Fitting a minibinder to a PadR regulator

How can a small protein lie against greasy side chains and satisfy charged ones right beside them? This site on a PadR N-terminal domain-containing transcription regulator from Microbacteriaceae mixes tyrosines and aliphatic groups with arginines and exposed backbone. Covering nonpolar surface is generally favorable, but a polar group that loses its water needs a new partner.

The target sequence: MSTPELREPAFWVLTSLTGGRRHGYAIIQAAVELSDGRTTLAVTTLYATLERLEQAGLVRGDGDEVVGGRLRRYFAITDEGRQRLTDEAARLDAKLRVLRSRLSTPGVTGAPRTAGGAA

The starting 74-residue minibinder: SKLAEDLAEILKKVDDEEAGLELFYKFIAENTGEAKEVLKALAKMFKKAIKEKKDFPPVQARLNDLYDWYKAQQ

All structures and binding effects here are computed estimates that only experiments could confirm.

The binder meets the target with its fourth helix. Each trial mutates the parent sequence, meaning the best design so far, and is compared with it. Residues belong to the binder unless marked as the target's.

Trial 1: what does R62F/D65L do? R62 rests on target Y47. D65 touches target G24, hydrogen bonds to target Y47 and the Y25 backbone, and forms a salt bridge with target R72.

Result: the pair is predicted to destabilize the complex greatly, leaving no reliable binding mode. Leucine cannot replace the aspartate's polar bonds, a likely cause, though R62F may contribute.

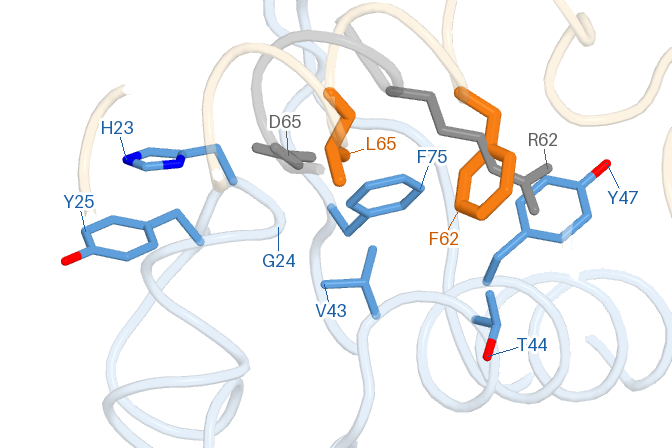
R62F/D65L near target G24, Y25 and Y47, with old side chains gray, new ones orange and target residues blue. Only one of the repeated predictions is pictured each time, with dashes for its possible hydrogen bonds; a bond that most other predictions lack is treated as absent in the text.

Trial 2: how does P58Y/D68Q fare? P58 touches target R73, while D68 lies against target Y25 and pairs with target R72.

Result: it comes out far behind in the prediction, with no dependable placement. Either the lost negative charge or the bulk added at 58 could be responsible.

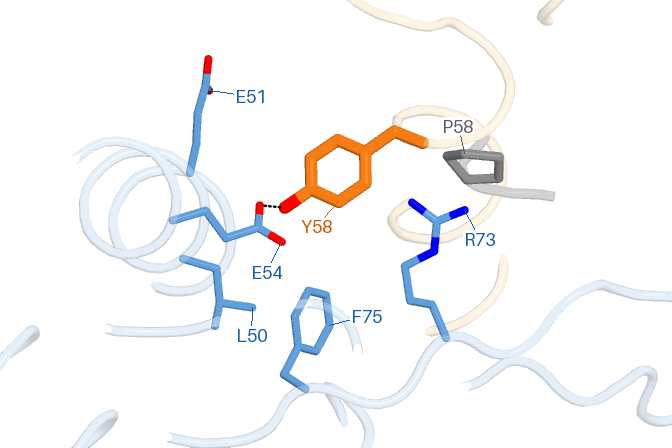
P58Y beside target E54, R73 and F75.

Trial 3: what about W69Y? The tryptophan covers a hydrophobic patch formed by target Y25, I28, A42 and V43.

Result: W69Y outperforms in silico and joins the parent sequence. Tyrosine gives up target A42 but keeps the rest of the patch. Meanwhile, D65 gains a hydrogen bond to target H23, and Y70 reaches target V43. The smaller ring may let the helix settle more snugly.

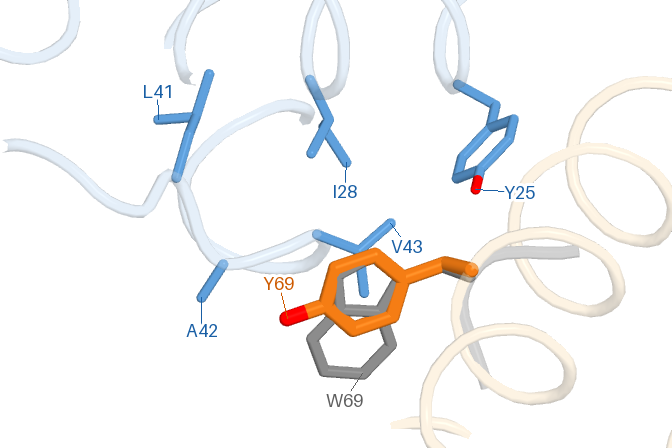
W69Y among target Y25, I28, A42 and V43.

Trial 4: what follows from D68S/Y70F? D68 meets target Y25 and R72, and Y70 leans on target V43.

Result: the variant underperforms badly in silico and cannot be placed with confidence. Serine, like glutamine earlier, removes the charge facing target R72, which hints that this salt bridge matters, although neither mutation is tested alone.

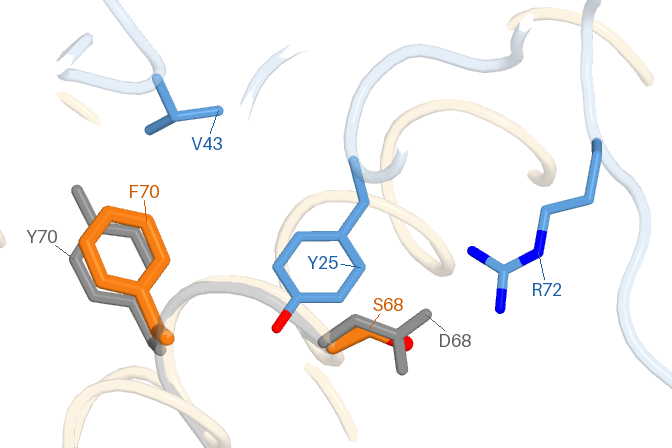
D68S/Y70F laid onto the earlier design's pose, near target Y25, V43 and R72.

Trial 5: what does D65V do? The aspartate now hydrogen bonds to the target's H23, Y47 and G24 and Y25 backbone, besides pairing with target R72.

Result: a large destabilization is predicted, and no clear pose emerges. Valine presumably leaves these polar groups without a partner.

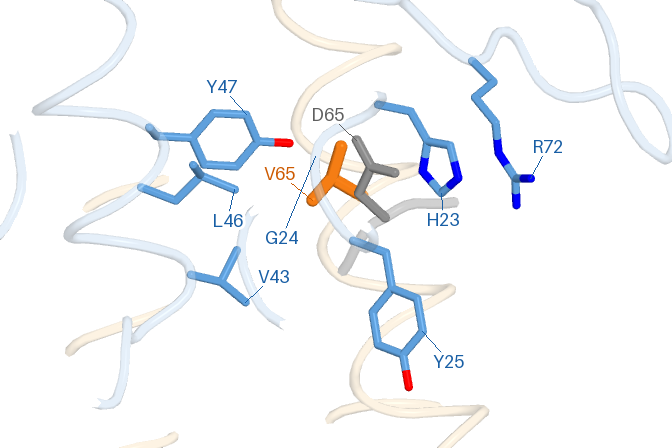
D65V among target H23, G24, Y25, Y47 and R72.

Trial 6: how about A61R/N64L? A61 sits against target R72 and R73. N64 touches target R70 and hydrogen bonds to the backbone of target L71.

Result: this pair falls far behind in the prediction, with its position uncertain. A long cation among arginines probably brings crowding and repulsion, and leucine's side chain cannot hydrogen bond. The effects cannot be separated here.

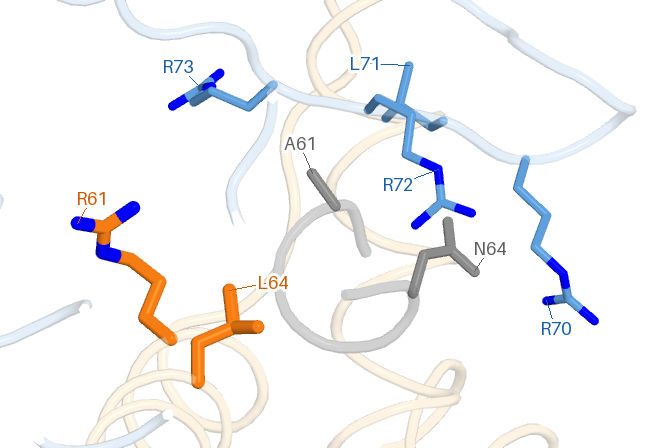
A61R/N64L laid onto the earlier design's pose, along target R70, L71, R72 and R73.

Trial 7: what does Y70F do alone? The tyrosine's partner is target V43.

Result: it underperforms in silico. Phenylalanine still touches that valine, so the contacts do not explain the preference for a hydroxyl. The loss is milder than in trial 4, suggesting that D68S added substantially to that one.

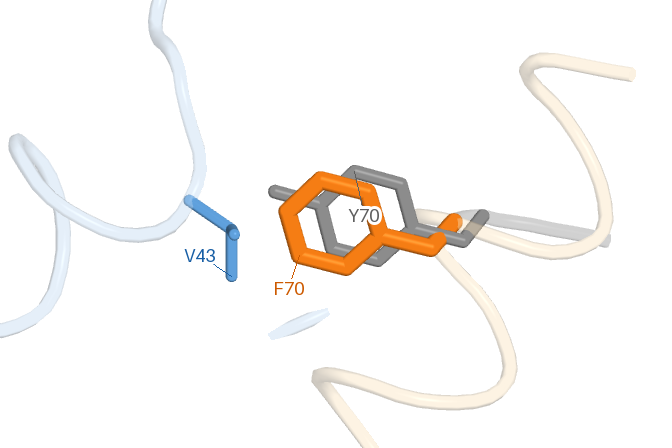
Y70F next to target V43.

Trial 8: what happens with R62A/Y69K? R62 contacts target Y47, and Y69 covers target Y25, I28 and V43.

Result: the mutations are predicted to destabilize the complex severely, and no convincing arrangement is found. Lysine seems a poor match for a hydrophobic patch, and shortening R62 may add to the cost.

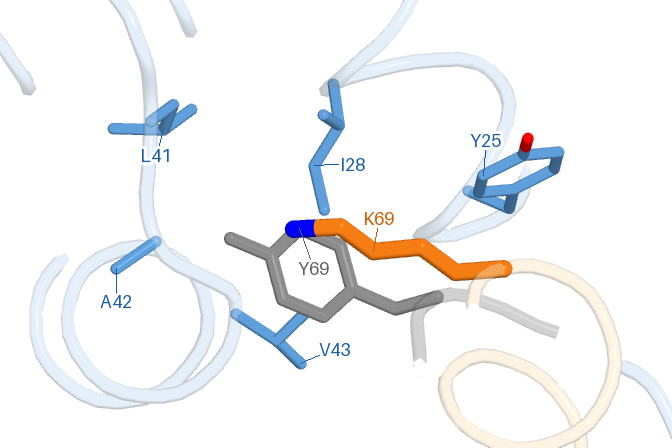
Y69K facing target Y25, I28 and V43.

Trial 9: how does Y69L compare? It replaces the same ring over target Y25, I28 and V43 with a branched hydrocarbon.

Result: leucine comes out far behind in the prediction, without a settled pose. Hydrophobicity alone appears insufficient, and the patch probably needs a ring's reach and flat face.

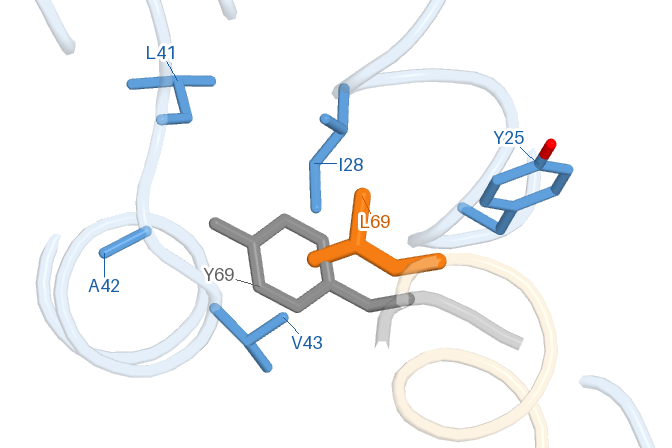
Y69L facing target Y25, I28 and V43.

Trial 10: what does A41E/P57S bring? A41, in the third helix, has no steady target contact, and P57 rests against target L71.

Result: the pair is predicted to stabilize the complex and is carried forward. E41 also lacks a steady contact, and S57 only grazes target D64 and L71. The contacts offer no explanation, and neither mutation can take sole credit.

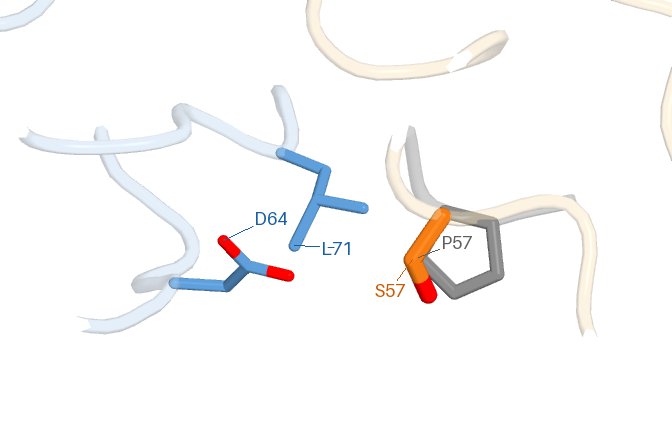
P57S near target D64 and L71.

Trial 11: what about N64S/Y69F? N64 touches target R70 and bonds to the target's L71 backbone, while Y69 lies over target Y25, I28 and V43.

Result: it underperforms in silico. Both new residues keep those contacts, and S64 adds contact with target R72, including a backbone hydrogen bond. The cause is unclear, but extra contacts evidently do not guarantee a better design.

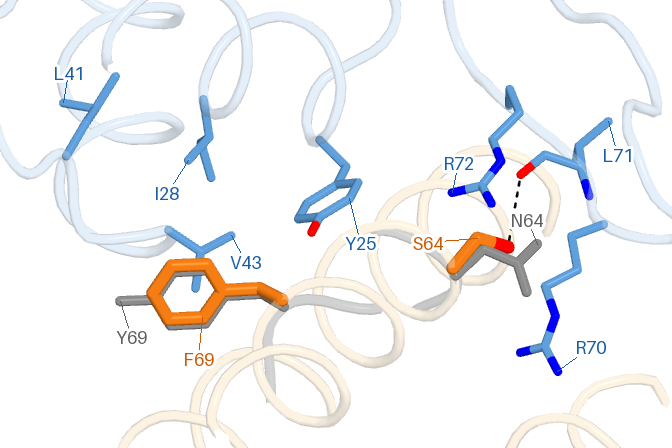
N64S/Y69F with target Y25, I28, V43, R70, L71 and R72.

Trial 12: how does S57F/D65T fare? S57 skims target D64 and L71, and D65 holds its polar network with target H23, G24, Y25, Y47 and R72.

Result: the prediction puts it far behind, with no trustworthy pose. Threonine's hydroxyl is probably no substitute for a carboxylate, though the bulky F57 may also interfere.

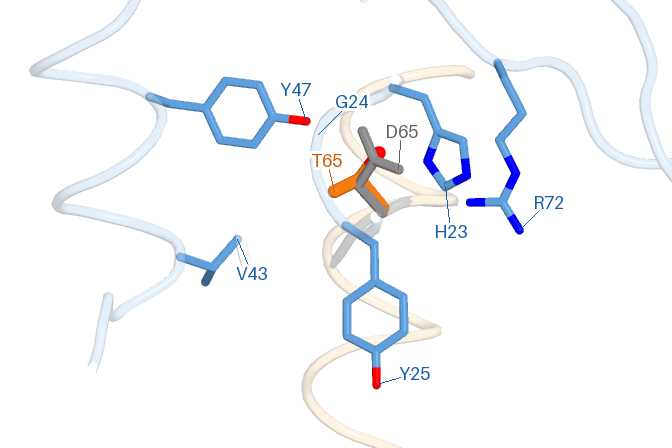
D65T laid onto the earlier design's pose, among target H23, G24, Y25, Y47 and R72.

Trial 13: what does L3I/Q60K do? L3, in the first helix, makes no lasting target contact, and Q60 lies against target L71.

Result: it comes out ahead in the prediction and becomes the parent sequence. I3 stays out of steady contact, and K60 just brushes target L71. An effect on the binder's own fold is possible, but the contacts reveal no cause.

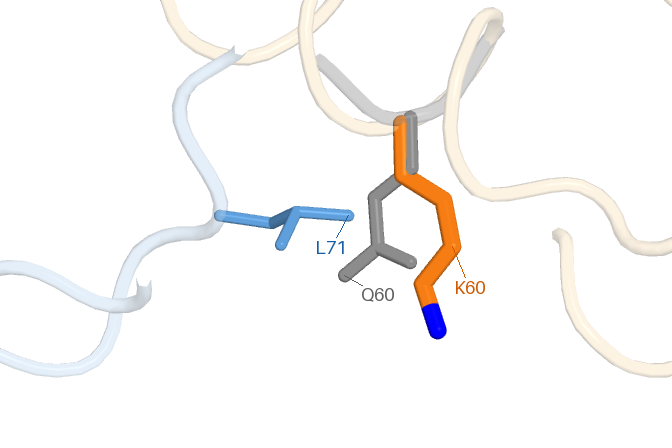
Q60K beside target L71.

Trial 14: what happens with R62K? The arginine lies on target Y47, and lysine has the same charge.

Result: the mutation is predicted to destabilize the complex. K62 still meets target Y47, but its neighbors shift. A61 loses target L71, D65 trades packing against target H23 for Y47, and Y69 gains target A42. Arginine's flat guanidinium group may seat the helix better.

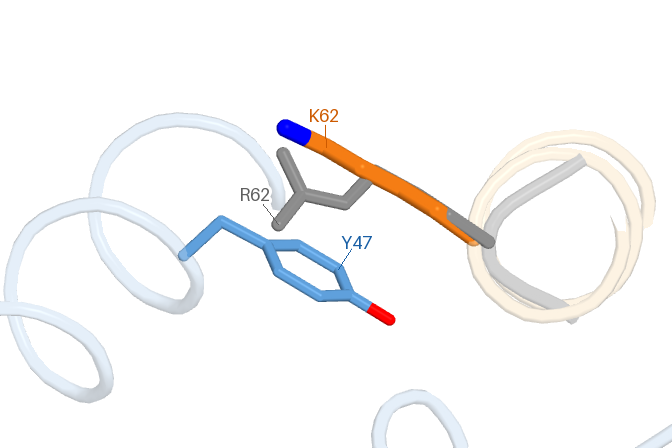
R62K against target Y47.

Trial 15: how about A61L/N64M? A61 nestles against target L71, R72 and R73. N64 touches target R70 and makes hydrogen bonds with target L71 and R72.

Result: the variant underperforms heavily in silico and adopts a different pose. L61 now meets target Y25 and R72, while M64 lands among target G24, Y25, I28, V43 and Y47. The larger nonpolar side chains plausibly no longer fit along the target's strand.

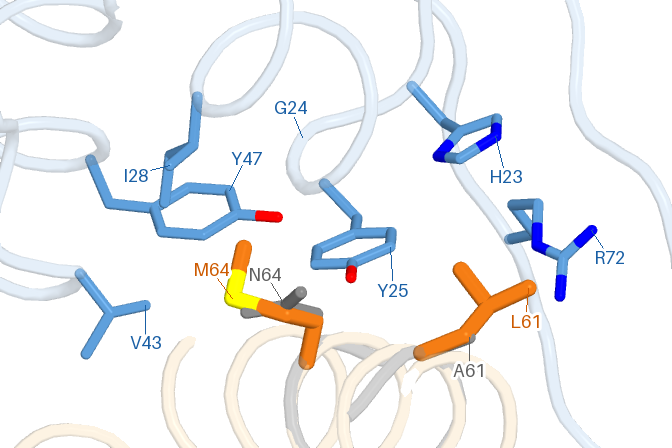
A61L/N64M with the old binder laid onto the new pose, near target Y25, I28, V43, Y47 and R72.

Trial 16: what follows from R62S/N64S? R62 contacts target Y47, and N64 engages target R70, L71 and R72.

Result: a large destabilization is predicted, and the binder has no well-defined position. Since a pose survives N64S in trial 11, suspicion falls on R62S or on shortening both side chains together.

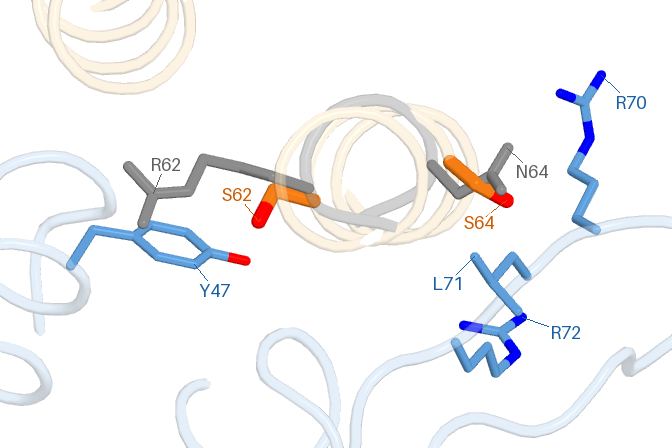
R62S/N64S near target Y47, R70, L71 and R72.

Trial 17: how does E22R/R62A compare? E22, in the second helix, has no regular target partner, while R62 has target Y47.

Result: it comes out behind in the prediction. A62 still touches that tyrosine, and E34, V38 and M45 reach target V43, T44 and Y47, respectively. However, A61 loses target L71, and D65 loses its packing against target H23 and its bond to the target's Y25 backbone. The new contacts apparently fail to repay those losses.

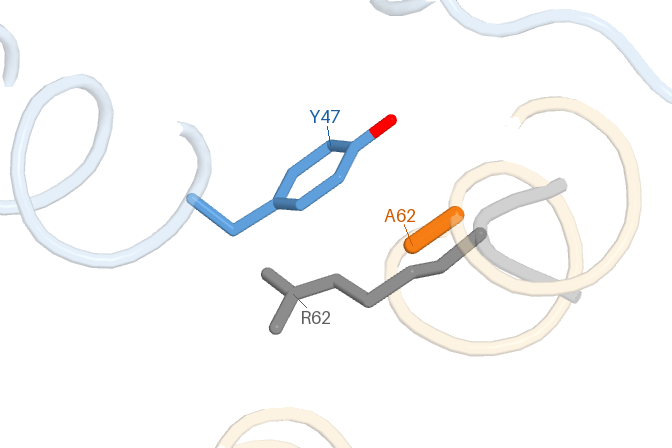
R62A against target Y47.

Trial 18: what does Y67H/A72G do? Y67 lies along target R70, and A72 lightly touches target Y25.

Result: the pair underperforms in silico. H67 keeps its contact and adds a hydrogen bond to target R70, while G72 still grazes target Y25. Glycine's weak helix propensity or the smaller ring might outweigh the new bond.

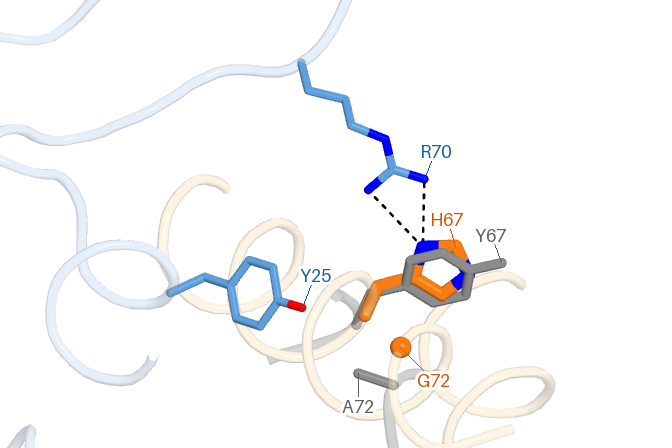
Y67H/A72G with target Y25 and R70.

Trial 19: what about D65N/A72L? D65 bonds to target H23 and the target's G24 and Y25 backbone, and pairs with target R72. A72 sits at the edge of target Y25.

Result: it is predicted to destabilize the complex greatly, leaving no credible pose. Asparagine has roughly aspartate's shape without its charge, which again points to the carboxylate, although A72L may share the blame.

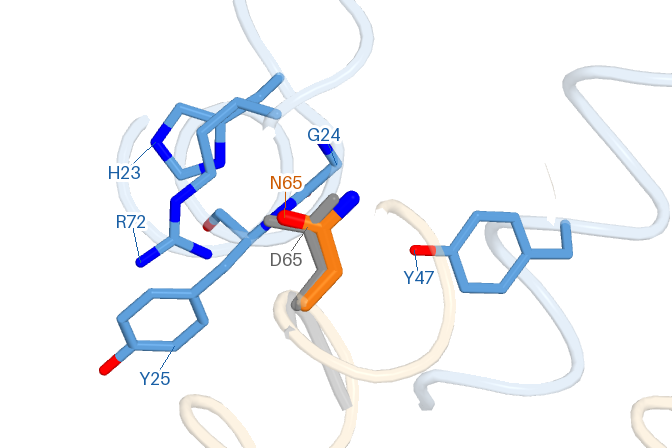
D65N laid onto the earlier design's pose, among target H23, G24, Y25, Y47 and R72.

The best design overall comes from trial 13. It carries L3I/A41E/P57S/Q60K/W69Y, has a confidently modelled interface, and finishes far ahead of the start in the prediction.

Its sequence: SKIAEDLAEILKKVDDEEAGLELFYKFIAENTGEAKEVLKELAKMFKKAIKEKKDFSPVKARLNDLYDYYKAQQ

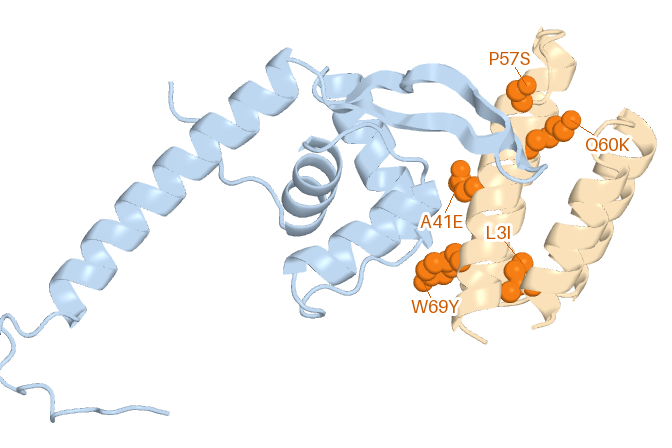
The whole final complex, with the target pale blue, the binder pale orange and side chains that differ from the start as orange spheres.

For this target, the predictions favor a helix with aspartate at 65, where it can pair with target R72 and accept hydrogen bonds from the target's H23 and its G24 and Y25 backbone. Every variant that replaces it falls far behind. Aspartate also appears preferred at 68, where it forms salt bridges with target R70 and R72 in the final model.

On the hydrophobic side, they favor tyrosine at 69, over target Y25, I28 and V43, ahead of tryptophan and far ahead of leucine. Tyrosine also beats phenylalanine at 70, and arginine beats lysine at 62, against target Y47. L66, never varied, touches both target V43 and Y47. Along the target's strand, paired mutations suggest keeping a small alanine at 61, a hydrogen-bonding asparagine at 64 and tyrosine at 67, while the peripheral positions 57 and 60 accept serine and lysine.

The predictions argue against neutralizing the interface aspartates, removing the ring at 69, shortening R62, or crowding the target's strand with large side chains at 61 and 64.